Student: The target is a bacterial plasmid pRiA4b ORF-3 family protein: MNNYLYQLKITLLKSKPPIWRRFTVPSTFTLDNLHDVVQIVMGWTDSHLHEFIIDAEHYTNDPEGYGDGLPSNKYRLNRLIFQEGQTFSYIYDFGDYWVHKIVVEKILPVDSTTEEGKEVTCITGKRASPPEDVGGIYGYMEFCEAIKDSEHKEHDSYVEWVGEDFDPNEFDIDYINIELDEYMSKSPNKR

The starting nanobody is: QVQLQESGGGLVQPGGSLRLSCAASGSDSILFRMGWYRQVPGKERELVATITNTGVKYFADSARGRFTISRGNAKNTVYLQMNNLKPEDTAVYYCWSTEDVWDPEGTWGQGTQVTVSS

Co-folded model of the target and the binder:
């Protein structure tokens, strides 16, 4: 098996302005490992089902969803990704239906590129991810309009619901990389 | 443009069963994903189940084990078989579909009422 480092760009579809992250993962990761990394870079809680769709095949963590689908924890990236520019989709939460486009930007030798020797790093990104359960991309647009306008009819309820100063433009790369380091420090048996 | 029409809703006693149907029109191709969501007044619309054009299924926890989902690809129809219905299943049930993986917006039906009460 060829061992590479993949530089990936993930973009939340229909986000305006675009919400996206650029990060690296080893080619030996399973799709379930990639899912964990995506949850961290997006700042989400892994409280919903996911799927990857690669070359019309569906990969998921839901045992009951297996029908014609495949288990995410049994397929490594180096069996599925072959070239720079290849794209695939990632869907998180079939209720809010967060659809992402993932682009393979670079395929690099594993020992050539990592800051401090790290294989899993967030390089850059833009904007905050929508809060969990906000109602999908259109619910998020409504939420953003409400929190920016103190005279909006739902301003006070959204501010109380989110429970903090939410800034749609916030991107805390240092926090993300701390969480990625913690993920990498865990035992493989603690997935 | 895709249009969705639900049918099969109604009044049923606890423990009973209903079968919902949804027919899509306005597409010359097999729809990528079809599914069912429900909404109780004053609450957010929530997932019940979805099914892809290749048969991969997802269920909300509240539906697992009691509901099944199936589809007929030739006619772009989707069915929700609901068994062992409970009062908390009372809601308007909406059919939803998307034509391709890159379209998160999709199309909604107008809904059908399911009422579970003695």
């Amino acid at each position: 098996m060829n061992n590479y480092l993949y530089q990936l760009k993930i973009t939340l579809l229909k986000s305006k302005p675009p919400i996206w992250r650029r990060f690296t993962v080893p080619s030996t990761f399973t799709l379930d490992n990639l899912h964990d990394v995506v949850q961290i870079v997006m700042g989400w809680t892994d409280s919903h089902l996911h799927e990857f769709i690669i070359d019309a095949e569906h990969y998921t963590n839901d045992p009951e969803g297996y029908g014609d689908g495949l288990p995410s924890n049994k397929y490594r990236l180096n069996r599925l990704i072959f070239q720079e520019g290849q794209t695939f989709s990632y869907i998180y939460d079939f209720g809010d239906y967060w659809v992402h486009k993932i682009v393979v930007e670079k395929i690099l030798p594993v020992d050539s590129t990592t800051e401090e020797g790290k294989e899993v790093t967030c390089i850059t990104g833009k904007r905050a991810s929508p809060p969990e359960d906000v109602g999908g991309i259109y619910g998020y647009m409504e939420f953003c309009e409400a929190i920016k306008d103190s005279e909006h009819k739902e301003h006070d309820s959204y501010v109380e619901w989110v429970g903090e100063d939410f800034d749609p433009n916030e991107f805390d790369i240092d926090y993300i990389n701390i969480e990625l380091d913690e993920y990498m420090s865990k035992s493989p048996n603690k997935r | 443009q895709v249009q969705l029409q639900e049918s099969g809703g109604g009044l049923v006693q606890p423990g009973g069963s209903l079968r919902l149907s949804c027919a899509a029109s306005g597409s010359d191709s097999i729809l990528f994903r079809m599914g069912w969501y429900r909404q109780v007044p004053g609450k957010e619309r929530e997932l019940v189940a979805t099914i892809t054009n290749t048969g991969v299924k997802y269920f909300a926890d509240s539906a697992r084990g009691r509901f099944t989902i199936s589809r007929g690809n030739a006619k772009n129809t989707v069915y929700l078989q609901m068994n062992n219905l409970k009062p908390e299943d009372t809601a308007v049930y909406y059919c939803w579909s998307t034509e391709d993986v890159w379209d998160p917006e999709g199309t909604w039906g107008q809904g059908t009422q399911v009422t579970v009460s003695s």

Tutor: All the structures and binding outcomes here are computed predictions rather than measurements.

Student: Numbering each chain sequentially, is Asn53→Ser likely to make the binder stickier?

Tutor: No, likely unchanged. Neither side chain keeps a steady hold on the target from this CDR2 position, so there seems little to gain or lose. The starting design remains the current lead.

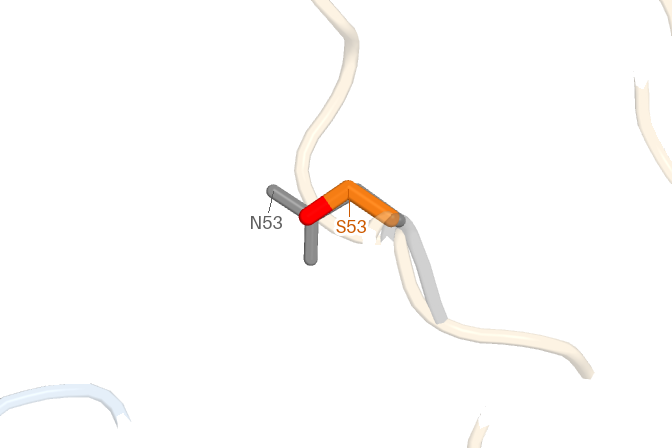
Binder Asn53→Ser, with the old side chain gray and the new orange; target residues, blue in close-ups, are too distant to appear. Here and below, any dashes link polar atoms that lie close in one sampled model; only those that persist from model to model count as bonds in the text.

Student: Can you tell me whether Trp96→Ser damages the interface?

Tutor: Yes, binding likely suffers badly. This CDR3 tryptophan rests against target Tyr97, while little serine finds no lasting partner. Binder Phe32, Val56 and Tyr58 also lose interactions, suggesting that the large ring helps seat the wider binding surface.

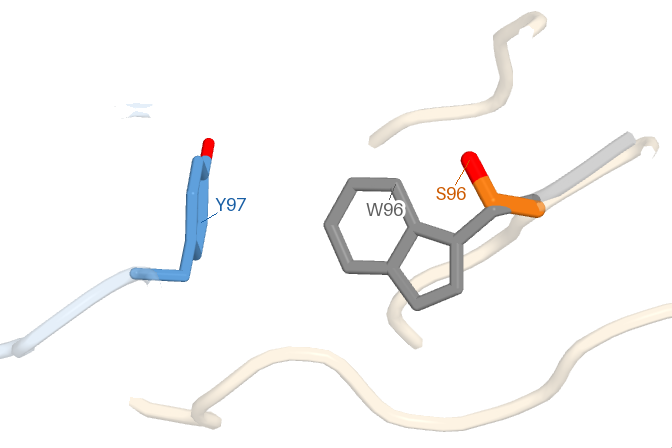
Binder Trp96→Ser beside target Tyr97.

Student: Is the Trp102→Leu mutant predicted to bind more strongly?

Tutor: No, it appears to bind far more weakly. In CDR3, Trp102 lies against target Leu13, Ser89 and Lys101. With leucine, the binder cannot be placed reliably, so hydrophobic character alone seems insufficient here.

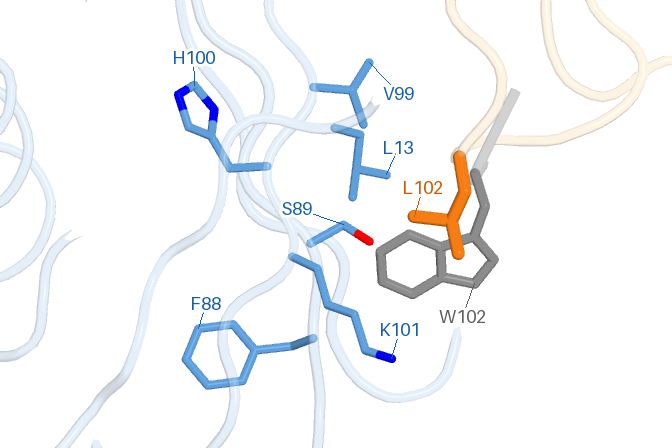
Binder Trp102→Leu near target Leu13, Ser89 and Lys101.

Student: Is Trp102→Ile worse at binding than the current lead?

Tutor: Yes, it is predicted to be much worse, again with an uncertain binding arrangement. Branched isoleucine probably cannot cover the patch that tryptophan's broad, flat ring spans.

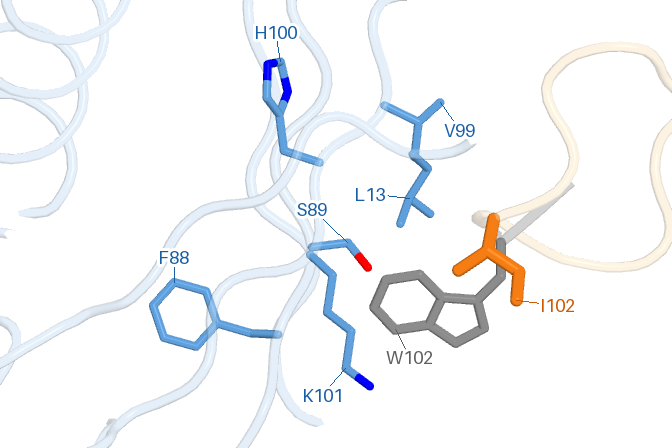
Binder Trp102→Ile near target Leu13, Phe88 and Lys101.

Student: Would swapping the current lead for Thr54→Tyr improve our hit?

Tutor: No, a large setback is expected. The CDR2 threonine only grazes target His58. Tyrosine may be too bulky there, but the mutant has no dependable modelled placement to confirm crowding.

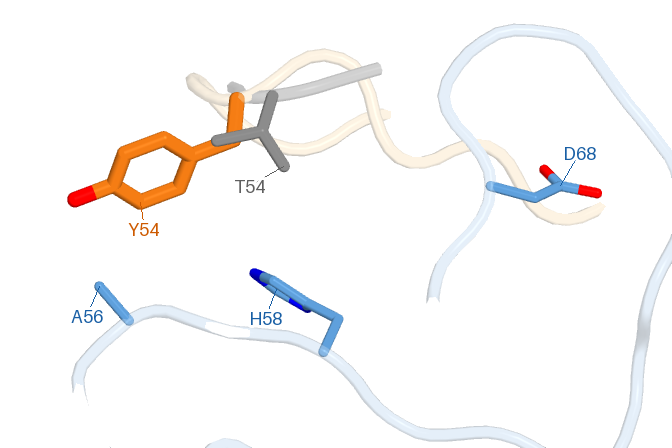
Binder Thr54→Tyr with target Ala56, His58 and Asp68.

Student: Suppose Trp102→His is introduced. What happens to binding?

Tutor: It probably weakens sharply, and how the binder sits becomes unclear. Histidine is aromatic but smaller and more polar than tryptophan, so it may be a poor partner for target Leu13 and the hydrocarbon stem of Lys101.

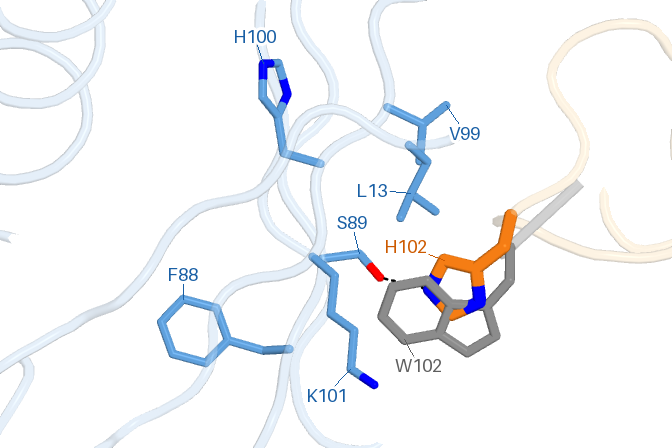
Binder Trp102→His near target Leu13, Ser89 and Lys101.

Student: Is Trp102→Gln likely to make the binder stickier?

Tutor: No, likely far less sticky. Glutamine still reaches target Leu13 but gives up Ser89 and Lys101, and binder Pro104 loses its packing against target Val99. Aliphatic, smaller aromatic and polar replacements all fare poorly, which points to tryptophan's size and shape. The current lead is still the starting design.

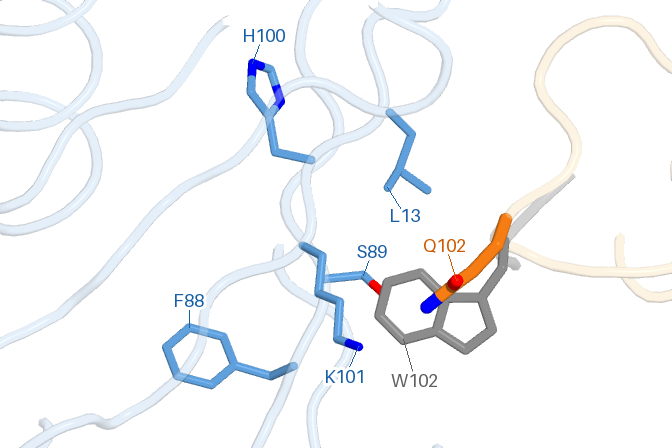
Binder Trp102→Gln with target Leu13, Ser89 and Lys101.

Student: Does combining Thr54→Ser, Lys57→Thr, Tyr58→Leu and Pro104→Val damage the interface?

Tutor: No, it likely benefits binding, and this mutant becomes the current lead. In CDR2, Lys57 merely brushes target Asp62, whereas Thr57 hydrogen-bonds to the backbone of target Tyr66. Binder Leu58 keeps tyrosine's packing against target Thr60 and Phe94, but drops Asp62 and Glu51, including the hydrogen bond to the latter. Binder Ser54, like threonine, only skims target His58.

In CDR3, Val104 retains target Lys14 and Val99 but not Tyr97. Elsewhere, binder Tyr37 gains packing with target Phe94, and binder Glu105 loses its hydrogen bond to target Tyr138. The new backbone bond may help, but no single replacement can take the credit.

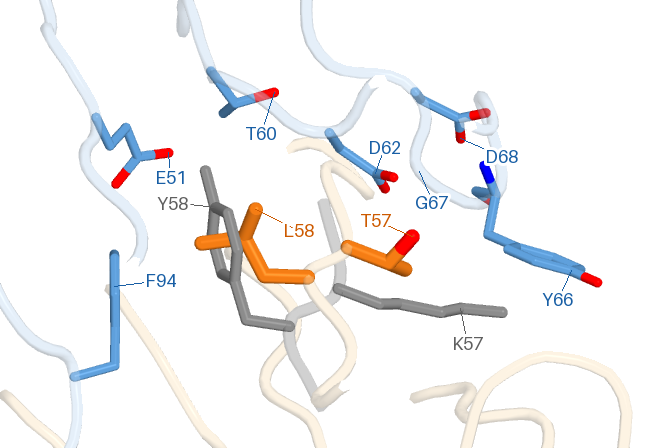
Binder Tyr58→Leu and Lys57→Thr with target Glu51, Thr60, Asp62, Tyr66 and Phe94.

Student: Is adding Thr98→Val predicted to strengthen binding?

Tutor: Yes, the mutant appears to bind more strongly and becomes the current lead. This CDR3 position actually eases away from target Tyr97, so its own contact does not explain the gain. Exchanging a hydroxyl for a methyl may resettle the loops: binder Thr57 gains a hydrogen bond to target Asp68 and binder Val104 meets target Ile137, although binder Val101 loosens from target Ile53.

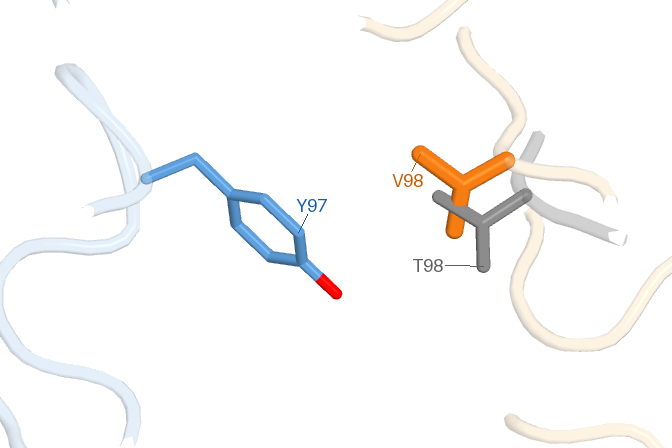
Binder Thr98→Val beside target Tyr97.

Student: Is a mutant with Arg33→Asp, Gly55→His, Leu58→Arg and Val101→Leu worse at binding than the current lead?

Tutor: Yes, far worse in the prediction, with no trustworthy bound arrangement. In the current lead, CDR1's Arg33 forms a salt bridge with target Glu51, lies against Phe94 and Tyr97, and hydrogen-bonds to that tyrosine. Aspartate could repel the glutamate, while binder Arg58 would bring charge to where leucine meets target Leu49, Thr60 and Phe94. Binder Gly55 and Val101, both in only light contact, also gain bulk. These effects cannot be separated.

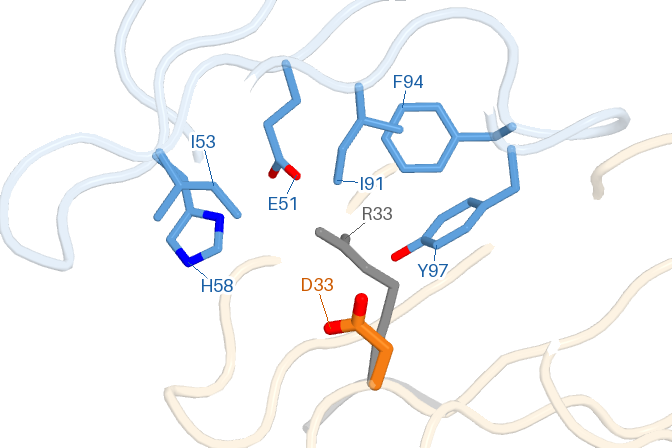
Binder Arg33→Asp, overlaid on the earlier design's pose, with target Glu51, Phe94 and Tyr97.

Student: Would switching to a mutant with Arg33→Leu, Thr52→Ser, Asp103→Ser and Glu105→Ser improve our hit?

Tutor: No, it is a major predicted setback. Binder Leu33 still touches target Tyr97 but loses the hydrogen bond, the Phe94 packing and the Glu51 salt bridge. The serines roughly preserve their predecessors' contacts. Binder Val101 and Trp102 gain some packing, while Val104 loses some. Removing arginine is a plausible cause, though it is not isolated.

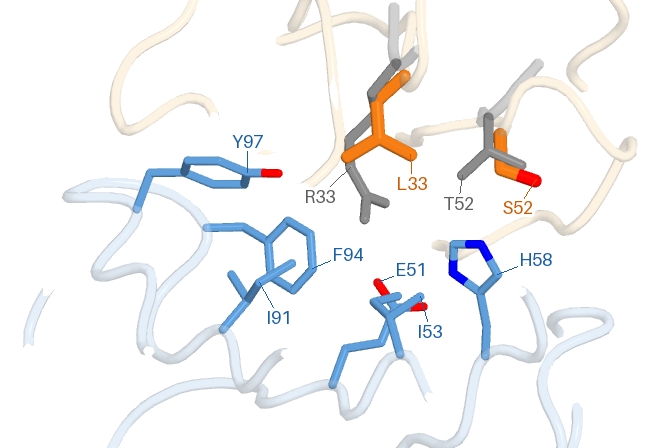
Binder Arg33→Leu and Thr52→Ser with target Glu51, His58, Phe94 and Tyr97.

Student: Suppose the binder takes Phe59→Met. What happens then?

Tutor: Binding probably weakens, so phenylalanine stays. Its ring in CDR2 covers target Tyr66 and Gly67, while methionine keeps only the tyrosine. A flat ring may fit against glycine's exposed backbone better than a flexible chain does.

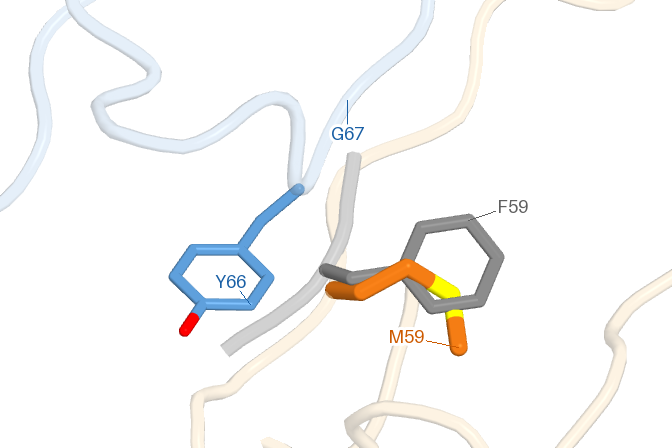
Binder Phe59→Met beside target Tyr66 and Gly67.

Student: Is Thr52→Val likely to make the binder stickier?

Tutor: Yes, likely stickier, and it becomes the current lead. Both CDR2 side chains sit against target His58, and valine offers a similar shape without a hydroxyl, perhaps suiting the ring better. The other shifts do not explain the gain: binder Arg33 and Val104 lose packing with target Tyr97 and Ile137 respectively, and binder Glu44 approaches the like-charged target Asp133.

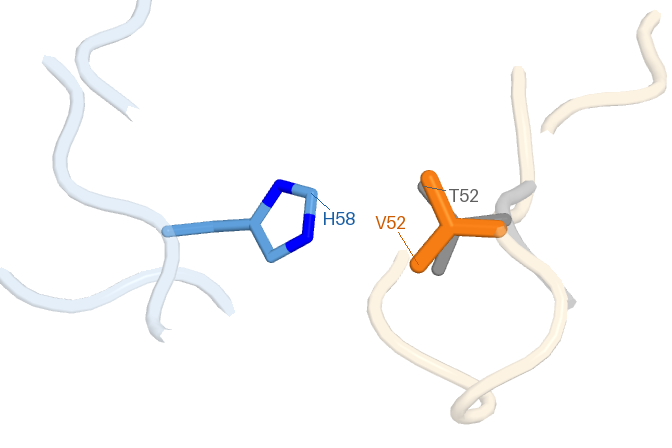
Binder Thr52→Val beside target His58.

Student: Can you tell me whether Arg33→Thr, Val56→Asp, Thr57→Asn and Asp103→Asn together damage the interface?

Tutor: Yes, binding likely suffers severely. The mutant's placement is unreliable, so only the old contacts offer clues. Binder Val56 nestles against target His58 and Asp68, and binder Thr57 hydrogen-bonds to that aspartate's backbone and side chain. A new negative charge could disrupt this region, and binder Thr33 cannot form a salt bridge with target Glu51. Binder Asp103 has little contact to lose, but the blame cannot be assigned to one replacement.

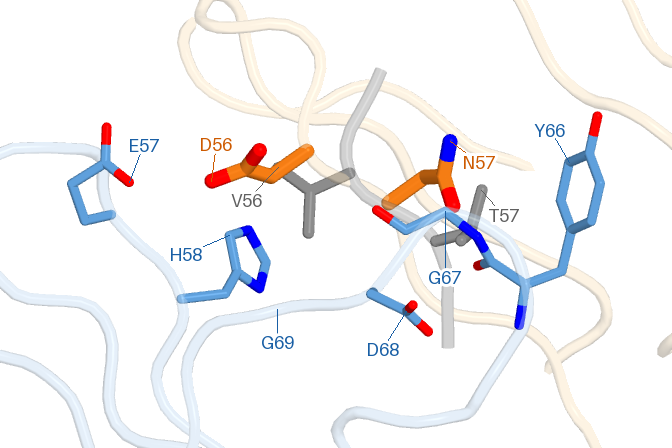
Binder Thr57→Asn and Val56→Asp with target His58, Tyr66 and Asp68.

Student: Is the Glu105→Lys mutant predicted to bind more strongly?

Tutor: No, it appears comparable, and the current lead stays. Lysine in this CDR3 position keeps the packing against target Tyr138 without the hydrogen bond, while binder Val104 regains target Ile137. Neither that bond nor the negative charge seems essential.

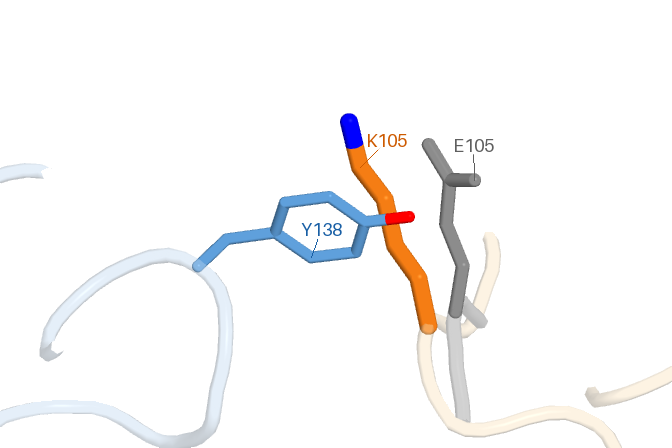
Binder Glu105→Lys beside target Tyr138.

Student: Which design comes out best overall?

Tutor: The one carrying Thr52→Val, Thr54→Ser, Lys57→Thr, Tyr58→Leu, Thr98→Val and Pro104→Val. It has a confidently modelled interface and is predicted to bind far better than the start. Its sequence is: QVQLQESGGGLVQPGGSLRLSCAASGSDSILFRMGWYRQVPGKERELVATIVNSGVTLFADSARGRFTISRGNAKNTVYLQMNNLKPEDTAVYYCWSVEDVWDVEGTWGQGTQVTVSS

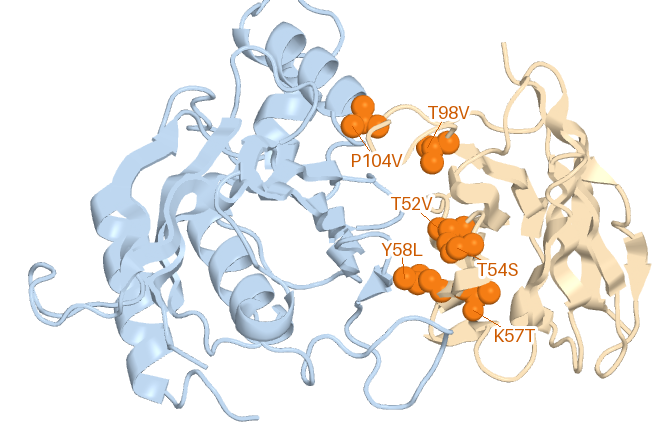
The final complex, with the target pale blue, the binder pale orange and side chains that differ from the start as orange spheres.

Student: What does this target want from a binder?

Tutor: The predictions favor large aromatics: binder Trp96 against target Tyr97, binder Trp102 across target Leu13, Phe88, Ser89 and Lys101, and binder Phe59 by target Gly67. They also prefer valine to threonine at binder positions 52 and 98.

With less certainty, because the replacements come in groups, they favor a positive Arg33 facing target Glu51, a hydrogen-bonding Thr57 beside target Asp68, and nonpolar binder residues at 56, 58 and 104. Binder position 53 tolerates serine, and 105 tolerates lysine.

They argue against shrinking either tryptophan or placing tyrosine at binder position 54 and, more tentatively, against removing Arg33 or adding charge at binder positions 56 and 58.